# Side-chain changes in a nanobody against a glutaredoxin domain

The target was a glutaredoxin domain-containing protein from Saccharomycetales.

Target sequence: MFQWFTSWFKSEPVSPELKKDIESTISSNKVVVYSKSYCPYCSSTKDLLSKYNQNFKLIELDTLSNGSTIQNALQEITGQRTVPNIFINGKHIGGNSDLQTLNSQGKLQSLLN

Starting nanobody, numbered sequentially along the chain: EVQLVESGGGVVQPGGSLRLSCAASGFTIKYFNLYWYRQAAGIERELIASIDISGSTDYVDSVKGRFTISRDNSENTMYLQMNSLRAEDTGLYYCAREKPGSLFGGLSGDPDNVYWGQGTLVTVSS

Backbone model:
């Protein structure tokens, strides 16, 4: 009854303008977190960055009408569609588990400096 | 799917030159540190060159001044220009992208921390 409807209306195609906007965000901010407000892994990422007193650019995709299209663009750019999707100093870090791994290895502070 | 495809290997005489290419798909190279490794027979793969997202490069001493790593973000391709080739440069050459969560893994030479290509063979012989 509702099983195929979402396939027809998945998301808009990723435009060059959207990719350019994402690139501008990543280049203009030391730390960028693409997030969903209800996601526990996203909350863990925010908590960890806050422990380092690190300001970060937060994009809550679930609050944006084009959030799904942004996720598709991130997948094209990085190979990762999932949230959190984290960039530091223009470098793709990965998700929460990747950030937590860097922290446990003692590498996160130097990356944030 | 993240993929890296090396090309440009071949047979060359000592003192010659080759240019290796690494075509990337499934990701945009601009956001990743990238590496060249080589593997001679009976030896572990060794890191020989790196390029970070800012364009800053580093090389092992044995190739410094002879090899140049570069990237073309518009073509999604990394290169290795190899000049003044020597017999000890013979081996399989791999390009690599750092895996998530391993910020310095590609610099350490740990192959478990990178995505690999298939490699391209370079043979330096007279």
């Amino acid at each position: 009854m509702f099983q195929w409807f979402t396939s027809w209306f998945k998301s808009e195609p990723v435009s060059p303008e959207l990719k350019k906007d994402i690139e501008s965000t990543i280049s203009s901010n030391k730390v960028v977190v693409y997030s969903k407000s209800y996601c526990p892994y996203c909350s863990s990422t925010k908590d960890l960055l806050s422990k380092y007193n690190q300001n970060f650019k937060l994009i809550e995709l679930d609050t944006l009408s084009n959030g799904s299209t942004i996720q598709n663009a991130l997948q094209e750019i990085t190979g990762q569609r999932t949230v959190p999707n984290i960039f530091i100093n223009g470098k793709h870090i990965g998700g929460n588990s990747d950030l937590q791994t860097l922290n446990s290895q003692g590498k996160l502070q130097s990356l944030l400096n | 799917e993240v993929q890296l495809v090396e090309s440009g290997g071949g047979v060359v005489q000592p003192g010659g030159s080759l240019r290796l290419s690494c075509a990337a798909s499934g990701f945009t190279i601009k956001y990743f540190n990238l590496y060249w490794y080589r593997q001679a027979a009976g030896i572990e793969r060794e890191l020989i060159a790196s390029i970070d997202i800012s364009g800053s490069t580093d090389y092992v001493d044995s190739v410094k001044g002879r090899f140049t790593i570069s990237r073309d973000n518009s073509e999604n391709t990394m290169y290795l220009q190899m000049n003044s080739l020597r017999a000890e440069d013979t081996g399989l050459y791999y390009c690599a992208r750092e895996k998530p969560g391993s910020l310095f893994g590609g610099l350490s030479g740990d192959p478990d921390n990178v995505y690999w290509g298939q490699g391209t063979l370079v043979t330096v012989s007279s």

All structures and binding outcomes described here came from computation, not measurement.

Variant 1. Pro100 to Ala changed CDR3 of the starting nanobody, the initial reference, which had no reliable placement on the target and thus no assignable contacts. The variant ranked worse. Its placement was also uncertain; losing proline's ring may have loosened the loop.

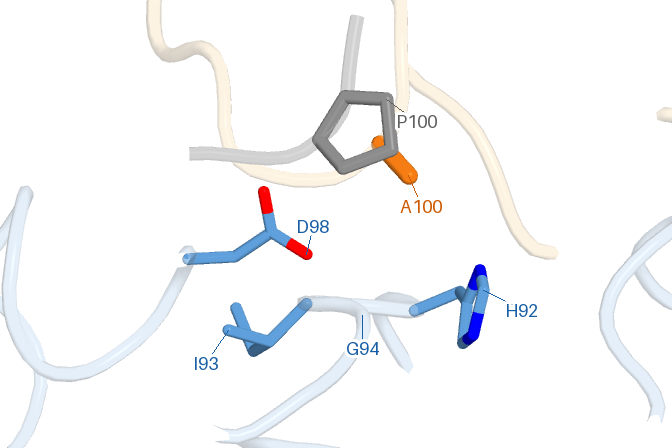
Pro100 to Ala, with the old side chain gray, the new one orange, and target His92, Ile93, Gly94 and Asp98 blue. Only one of the repeated predictions is pictured each time, with dashes for its possible hydrogen bonds; only those that persist from model to model count as bonds in the text.

Variant 2. Tyr31 to Asp replaced a CDR1 aromatic residue whose partners were undefined. By the model, binding became less likely. No dependable pose emerged, so contacts could not explain the cost of exchanging a ring for a small acid.

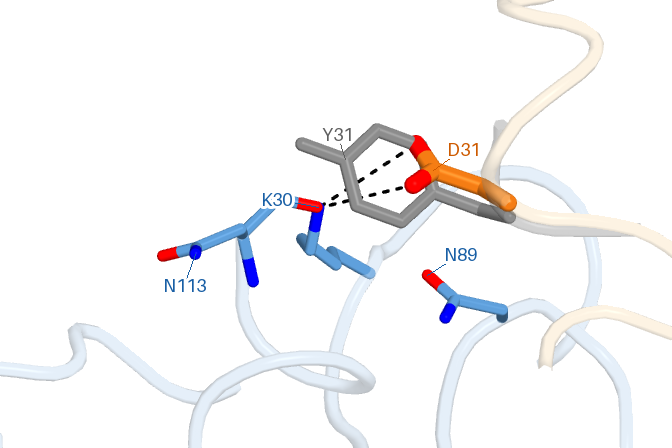
Tyr31 to Asp, with the old binder laid onto the new pose beside target Lys30, Asn89 and Asn113.

Variant 3. Phe32 to Thr in CDR1 came together with Pro100 to Lys; neither original residue had established contacts. The pair ranked worse. The complex remained uncertain, and the two effects could not be separated.

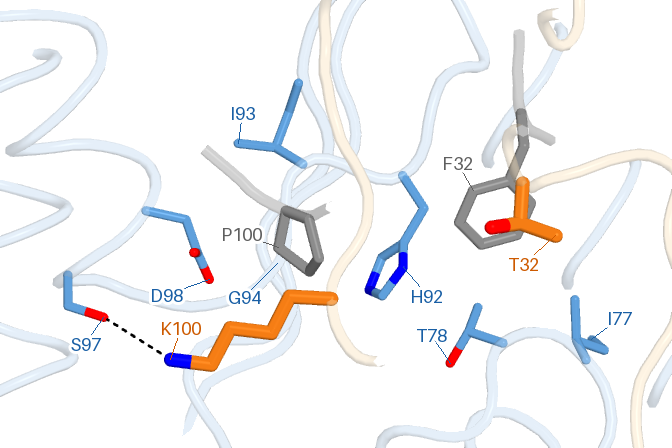
Phe32 to Thr and Pro100 to Lys, with target Ile77, Thr78, His92 and Asp98.

Variant 4. Pro100 to Leu put a larger hydrophobic side chain at a position still without known partners. This nanobody was predicted less likely to bind. It found no convincing pose, and added bulk apparently could not substitute for proline's backbone constraint.

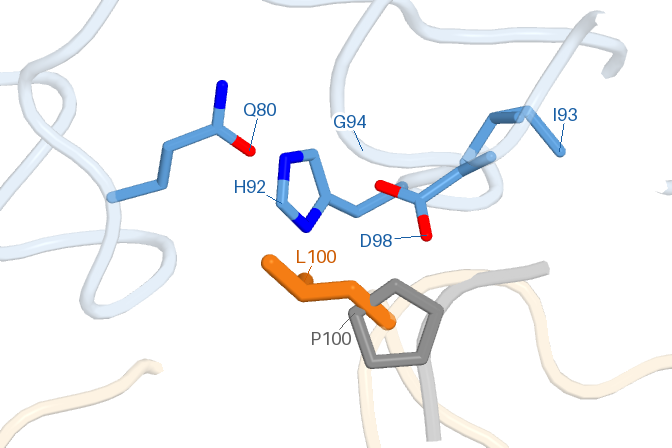
Pro100 to Leu, with target Gln80, His92, Ile93, Gly94 and Asp98.

Variant 5. Arg97 to Gln removed a positive charge, with no identifiable target partner, from the base of CDR3. The ranking worsened. With the placement still unresolved, contacts offered no explanation.

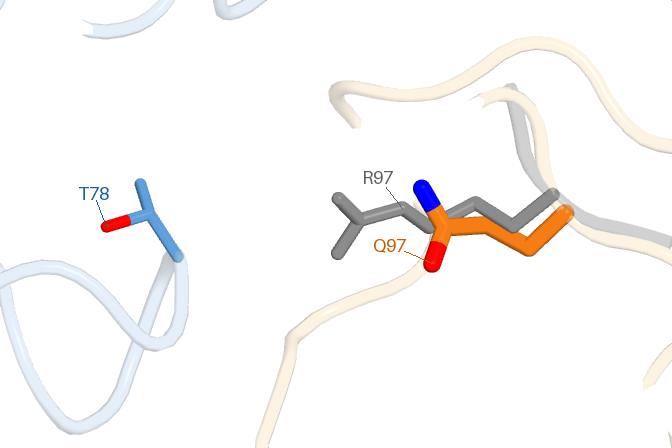
Arg97 to Gln, with target Thr78.

Variant 6. Leu103 to Ser replaced a hydrophobic CDR3 residue whose contacts were unknown. The variant ranked far better and became the reference. The nanobody now took a definite position, with Ser103 grazing target Lys107. So faint a contact hardly explained the gain; a small polar residue may have let the loop settle where leucine had hindered it.

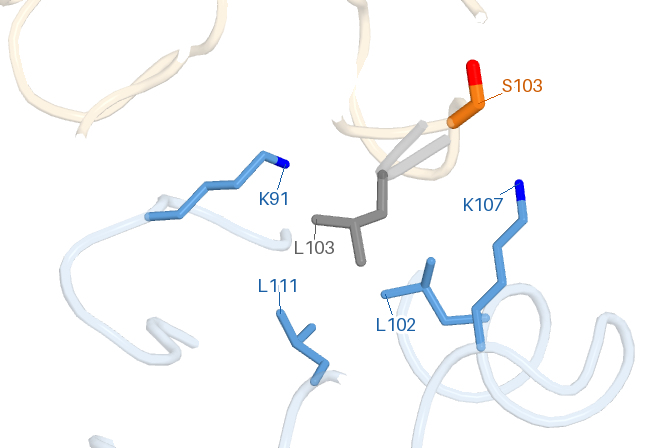
Leu103 to Ser, with target Lys91, Leu102, Lys107 and Leu111.

Variant 7. Ser102 to Val altered the neighboring CDR3 residue, which lightly touched target Leu102. The model judged binding far less likely. The defined pose was lost, perhaps because branched, nonpolar valine disturbed a loop shape that serine allowed.

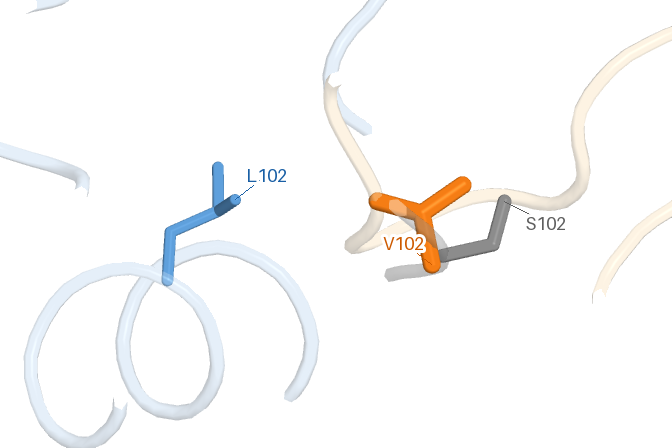
Binder Ser102 to Val, with target Leu102.

Variant 8. Thr28 to Ser removed a methyl group from a CDR1 residue that lay against target Ile77 and hydrogen-bonded to it, backbone to backbone. This ranked better and was carried forward. Serine kept the same interactions, so the benefit may have come from a subtly easier backbone fit.

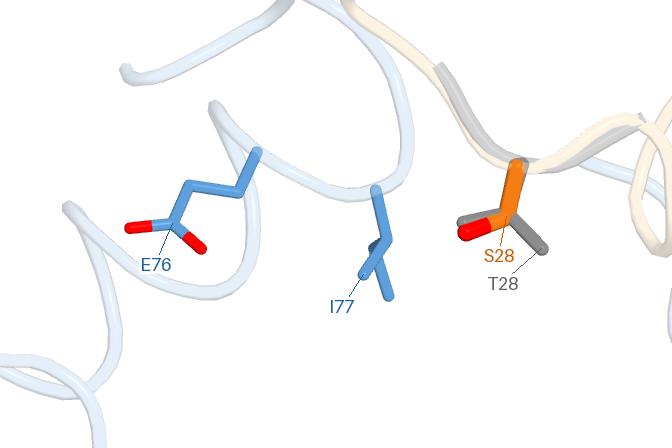
Thr28 to Ser, with target Glu76 and Ile77.

Variant 9. Ser103 to Ile changed a residue that had no persistent target contact in the current reference. It ranked worse. Isoleucine did rest against target Leu102, but, taken with the earlier leucine, the result suggested that hydrophobic bulk suited this loop position poorly even when it found a partner.

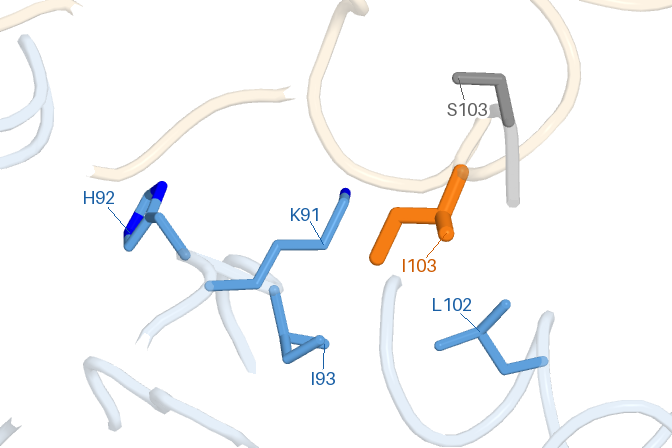
Ser103 to Ile, with target Lys91, His92, Ile93 and Leu102.

Variant 10. Pro100 to Lys, this time alone, replaced a ring that sat against target Asp98. Binding became far less likely, by the model. Lysine also lay against Asp98 but formed no salt bridge, and any charge attraction probably failed to repay the lost rigidity.

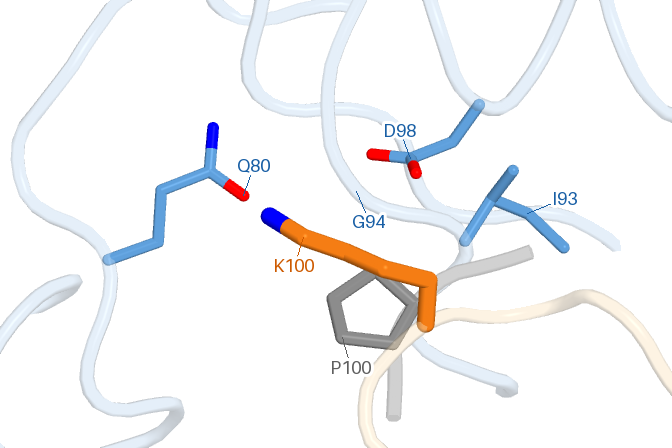
Pro100 to Lys, with target Gln80, Ile93, Gly94 and Asp98.

Variant 11. Ser28 to Thr was combined with Arg97 to Tyr. Ser28 had engaged target Ile77, while Arg97 had hydrogen-bonded to the backbone of target Thr78. The combination ranked worse. Thr28 preserved the Ile77 interactions, whereas Tyr97 had no lasting partner. Both changes may have contributed, since threonine had already ranked below serine.

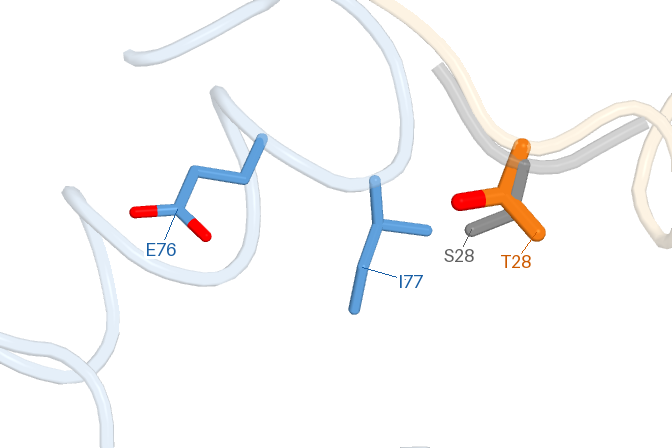
Ser28 to Thr, with target Glu76 and Ile77.

Variant 12. Arg97 to Gln was tried again, now with the arginine hydrogen-bonded to the backbone of target Thr78. The variant ranked far worse. Glutamine made no stable contact; although it can donate hydrogen bonds, it probably lacked arginine's reach.

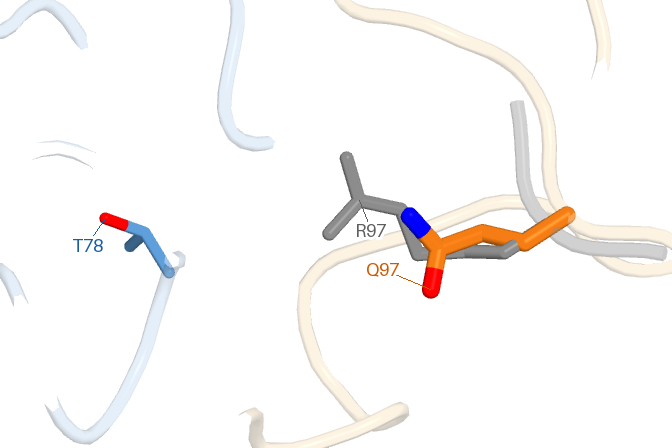
Arg97 to Gln, shown beside target Thr78.

Variant 13. Asn33 to Phe enlarged a CDR1 residue that rested against target Lys91. The model rated this nanobody less likely to bind. Phenylalanine met the same lysine and gained no other partner, so the ring may simply have suited this charged neighborhood less than a small amide did.

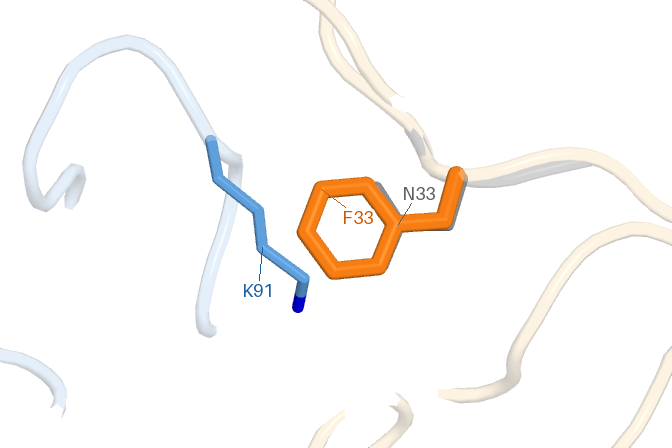
Asn33 to Phe, with target Lys91.

Variant 14. Gly26 to Arg and Lys30 to Arg were made together in CDR1. Gly26 had skimmed target Gln75, Glu76, Thr78 and Gly79, and Lys30 had formed a salt bridge with target Glu23. The variant ranked better and became the reference. Arg26 only brushed Gln75, Glu76 and Gly79, while Arg30 kept the bridge and also packed against Glu23. The broad guanidinium group plausibly fitted that acid better, but neither change was tested alone.

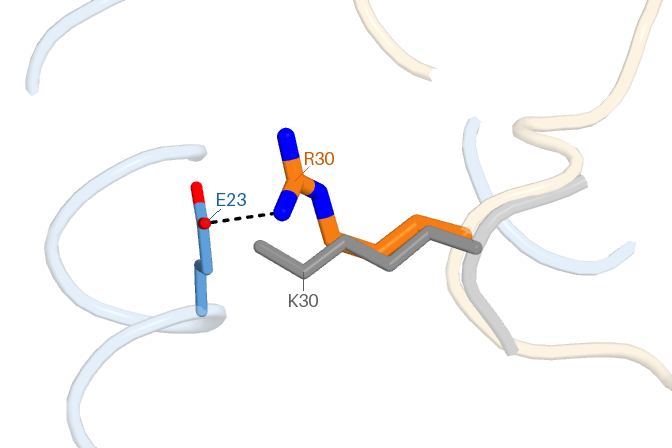
Lys30 to Arg, with target Glu23.

Variant 15. Arg30 to Gly accompanied Tyr31 to Pro. Arg30 had paired with target Glu23; Tyr31 had nestled against target Ile26, Ile77 and Phe87 and hydrogen-bonded to His92 through their backbones. Predicted binding became less likely. Gly30 lost hold of the target. Pro31 retained the backbone bond and the packing with Ile77 and Phe87, but traded Ile26 for target Lys91. The missing salt bridge, reduced hydrophobic coverage or both could have been responsible.

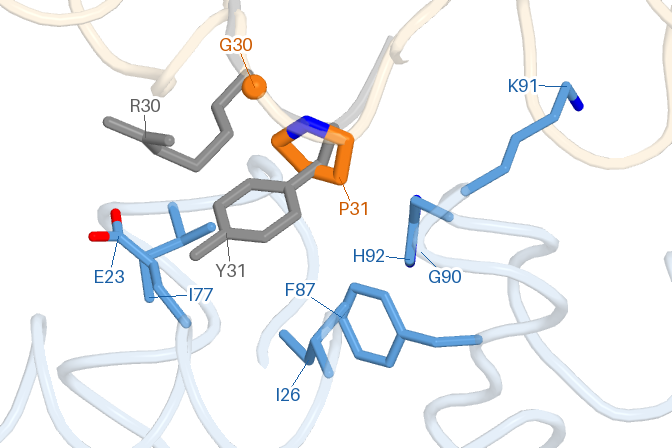
Arg30 to Gly and Tyr31 to Pro, with target Glu23, Ile26, Ile77, Phe87, Lys91 and His92.

Variant 16. Pro100 to Asn replaced a residue that, in this reference, only grazed target Ile93, Gly94 and Asp98. It ranked far worse. Yet Asn100 packed against and hydrogen-bonded to Asp98, Ser103 gained a backbone hydrogen bond with target Lys91, and binder Phe104 met target Lys107. These additions did not explain the decline; proline's value more likely lay in shaping CDR3.

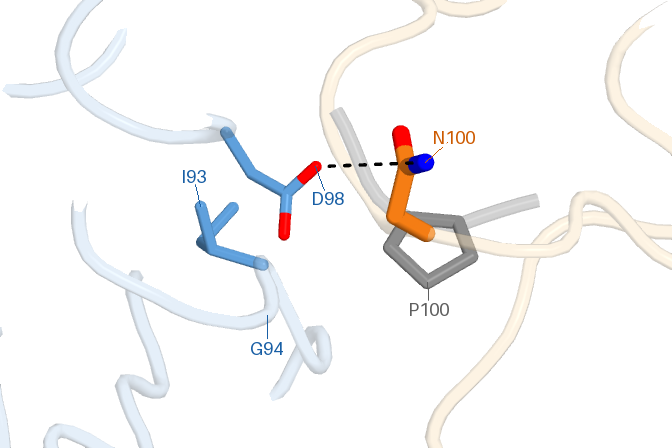
Pro100 to Asn, with target Ile93, Gly94 and Asp98.

Variant 17. Ser28 to Met and Ser102 to Met lengthened two small side chains. Ser28 had packed and hydrogen-bonded with target Ile77, and Ser102 had brushed target Lys91 and Leu102. The model found this variant far less likely to bind. Met28 kept the Ile77 interactions, and Met102 just reached Leu102. Contacts thus changed little, and bulk at either site may have strained the fit.

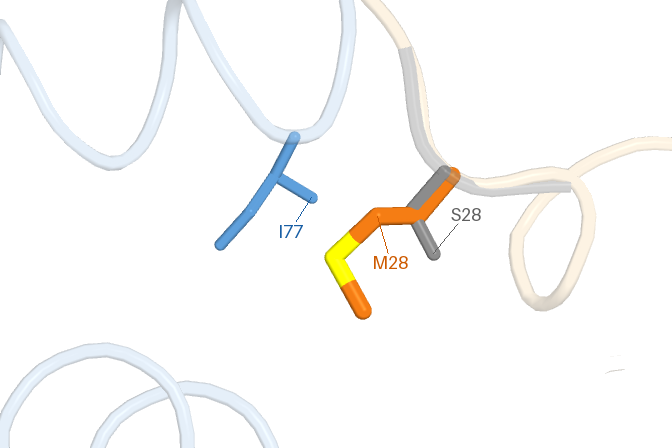
Ser28 to Met, with target Ile77.

Variant 18. Gly101 to Tyr added a large ring where the CDR3 backbone hydrogen-bonded to that of target Ile93. The result ranked far worse. Tyrosine lay against target Asp98 and Leu102 and made a backbone hydrogen bond with Asp98, but the Ile93 bond was gone. Having no side chain had probably let glycine approach that strand closely.

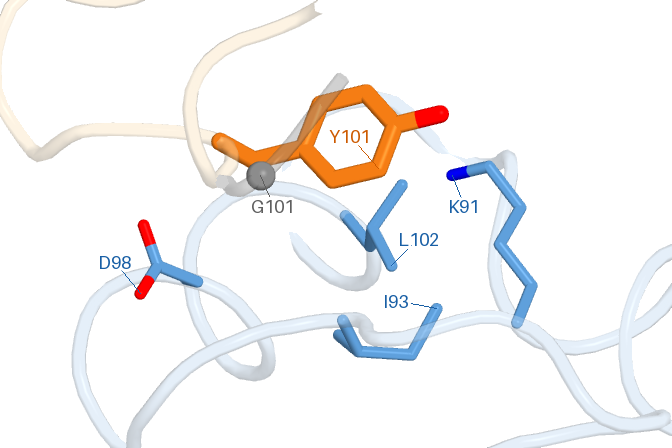
Gly101 to Tyr, with target Lys91, Ile93, Asp98 and Leu102.

The best design was variant 14, which carried Gly26 to Arg, Thr28 to Ser, Lys30 to Arg and Leu103 to Ser. It ranked far better than the start, and its interface was predicted with confidence.

Final sequence: EVQLVESGGGVVQPGGSLRLSCAASRFSIRYFNLYWYRQAAGIERELIASIDISGSTDYVDSVKGRFTISRDNSENTMYLQMNSLRAEDTGLYYCAREKPGSSFGGLSGDPDNVYWGQGTLVTVSS

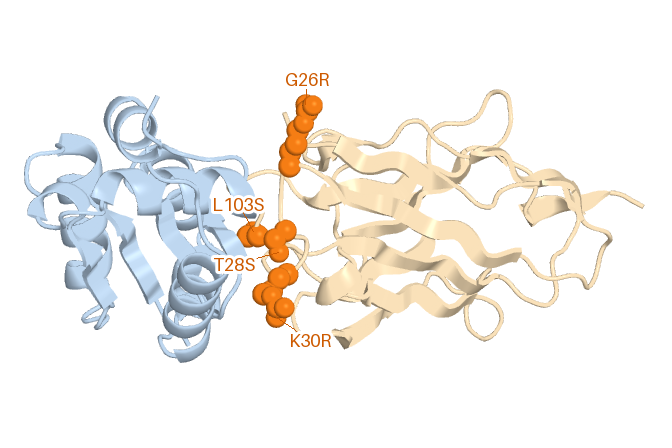
The final complex, with the target pale blue, the binder pale orange and the side chains that differ from the start as orange spheres.

The predictions favored a binder that paired its backbone with the target's: Ser28 with target Ile77, Tyr31 with target His92, and Gly101 with target Ile93. CDR1 supplied aromatic packing, with Tyr31 on the target's hydrophobic Ile26, Ile77 and Phe87, Phe27 on target Thr78, and Phe32 on target Thr78 and His92. Ile53 of CDR2 covered target Gly90 and Lys91. Charged side chains completed the site: Arg30 paired with target Glu23, Glu98 paired with target Lys91, and Arg97 reached the backbone of target Thr78.

In CDR3, the model preferred arginine at 97, rigid proline at 100, glycine at 101 and small polar serines at 102 and 103, the last hydrogen-bonded to target Lys107 in the final complex. It disfavored bulk at binder positions 101 to 103, threonine in place of Ser28, phenylalanine at 33, aspartate at 31, and every replacement tried for Arg97 or Pro100. Extra contacts alone did not make predicted binding more likely; preserving the shape of CDR3 appeared to matter more.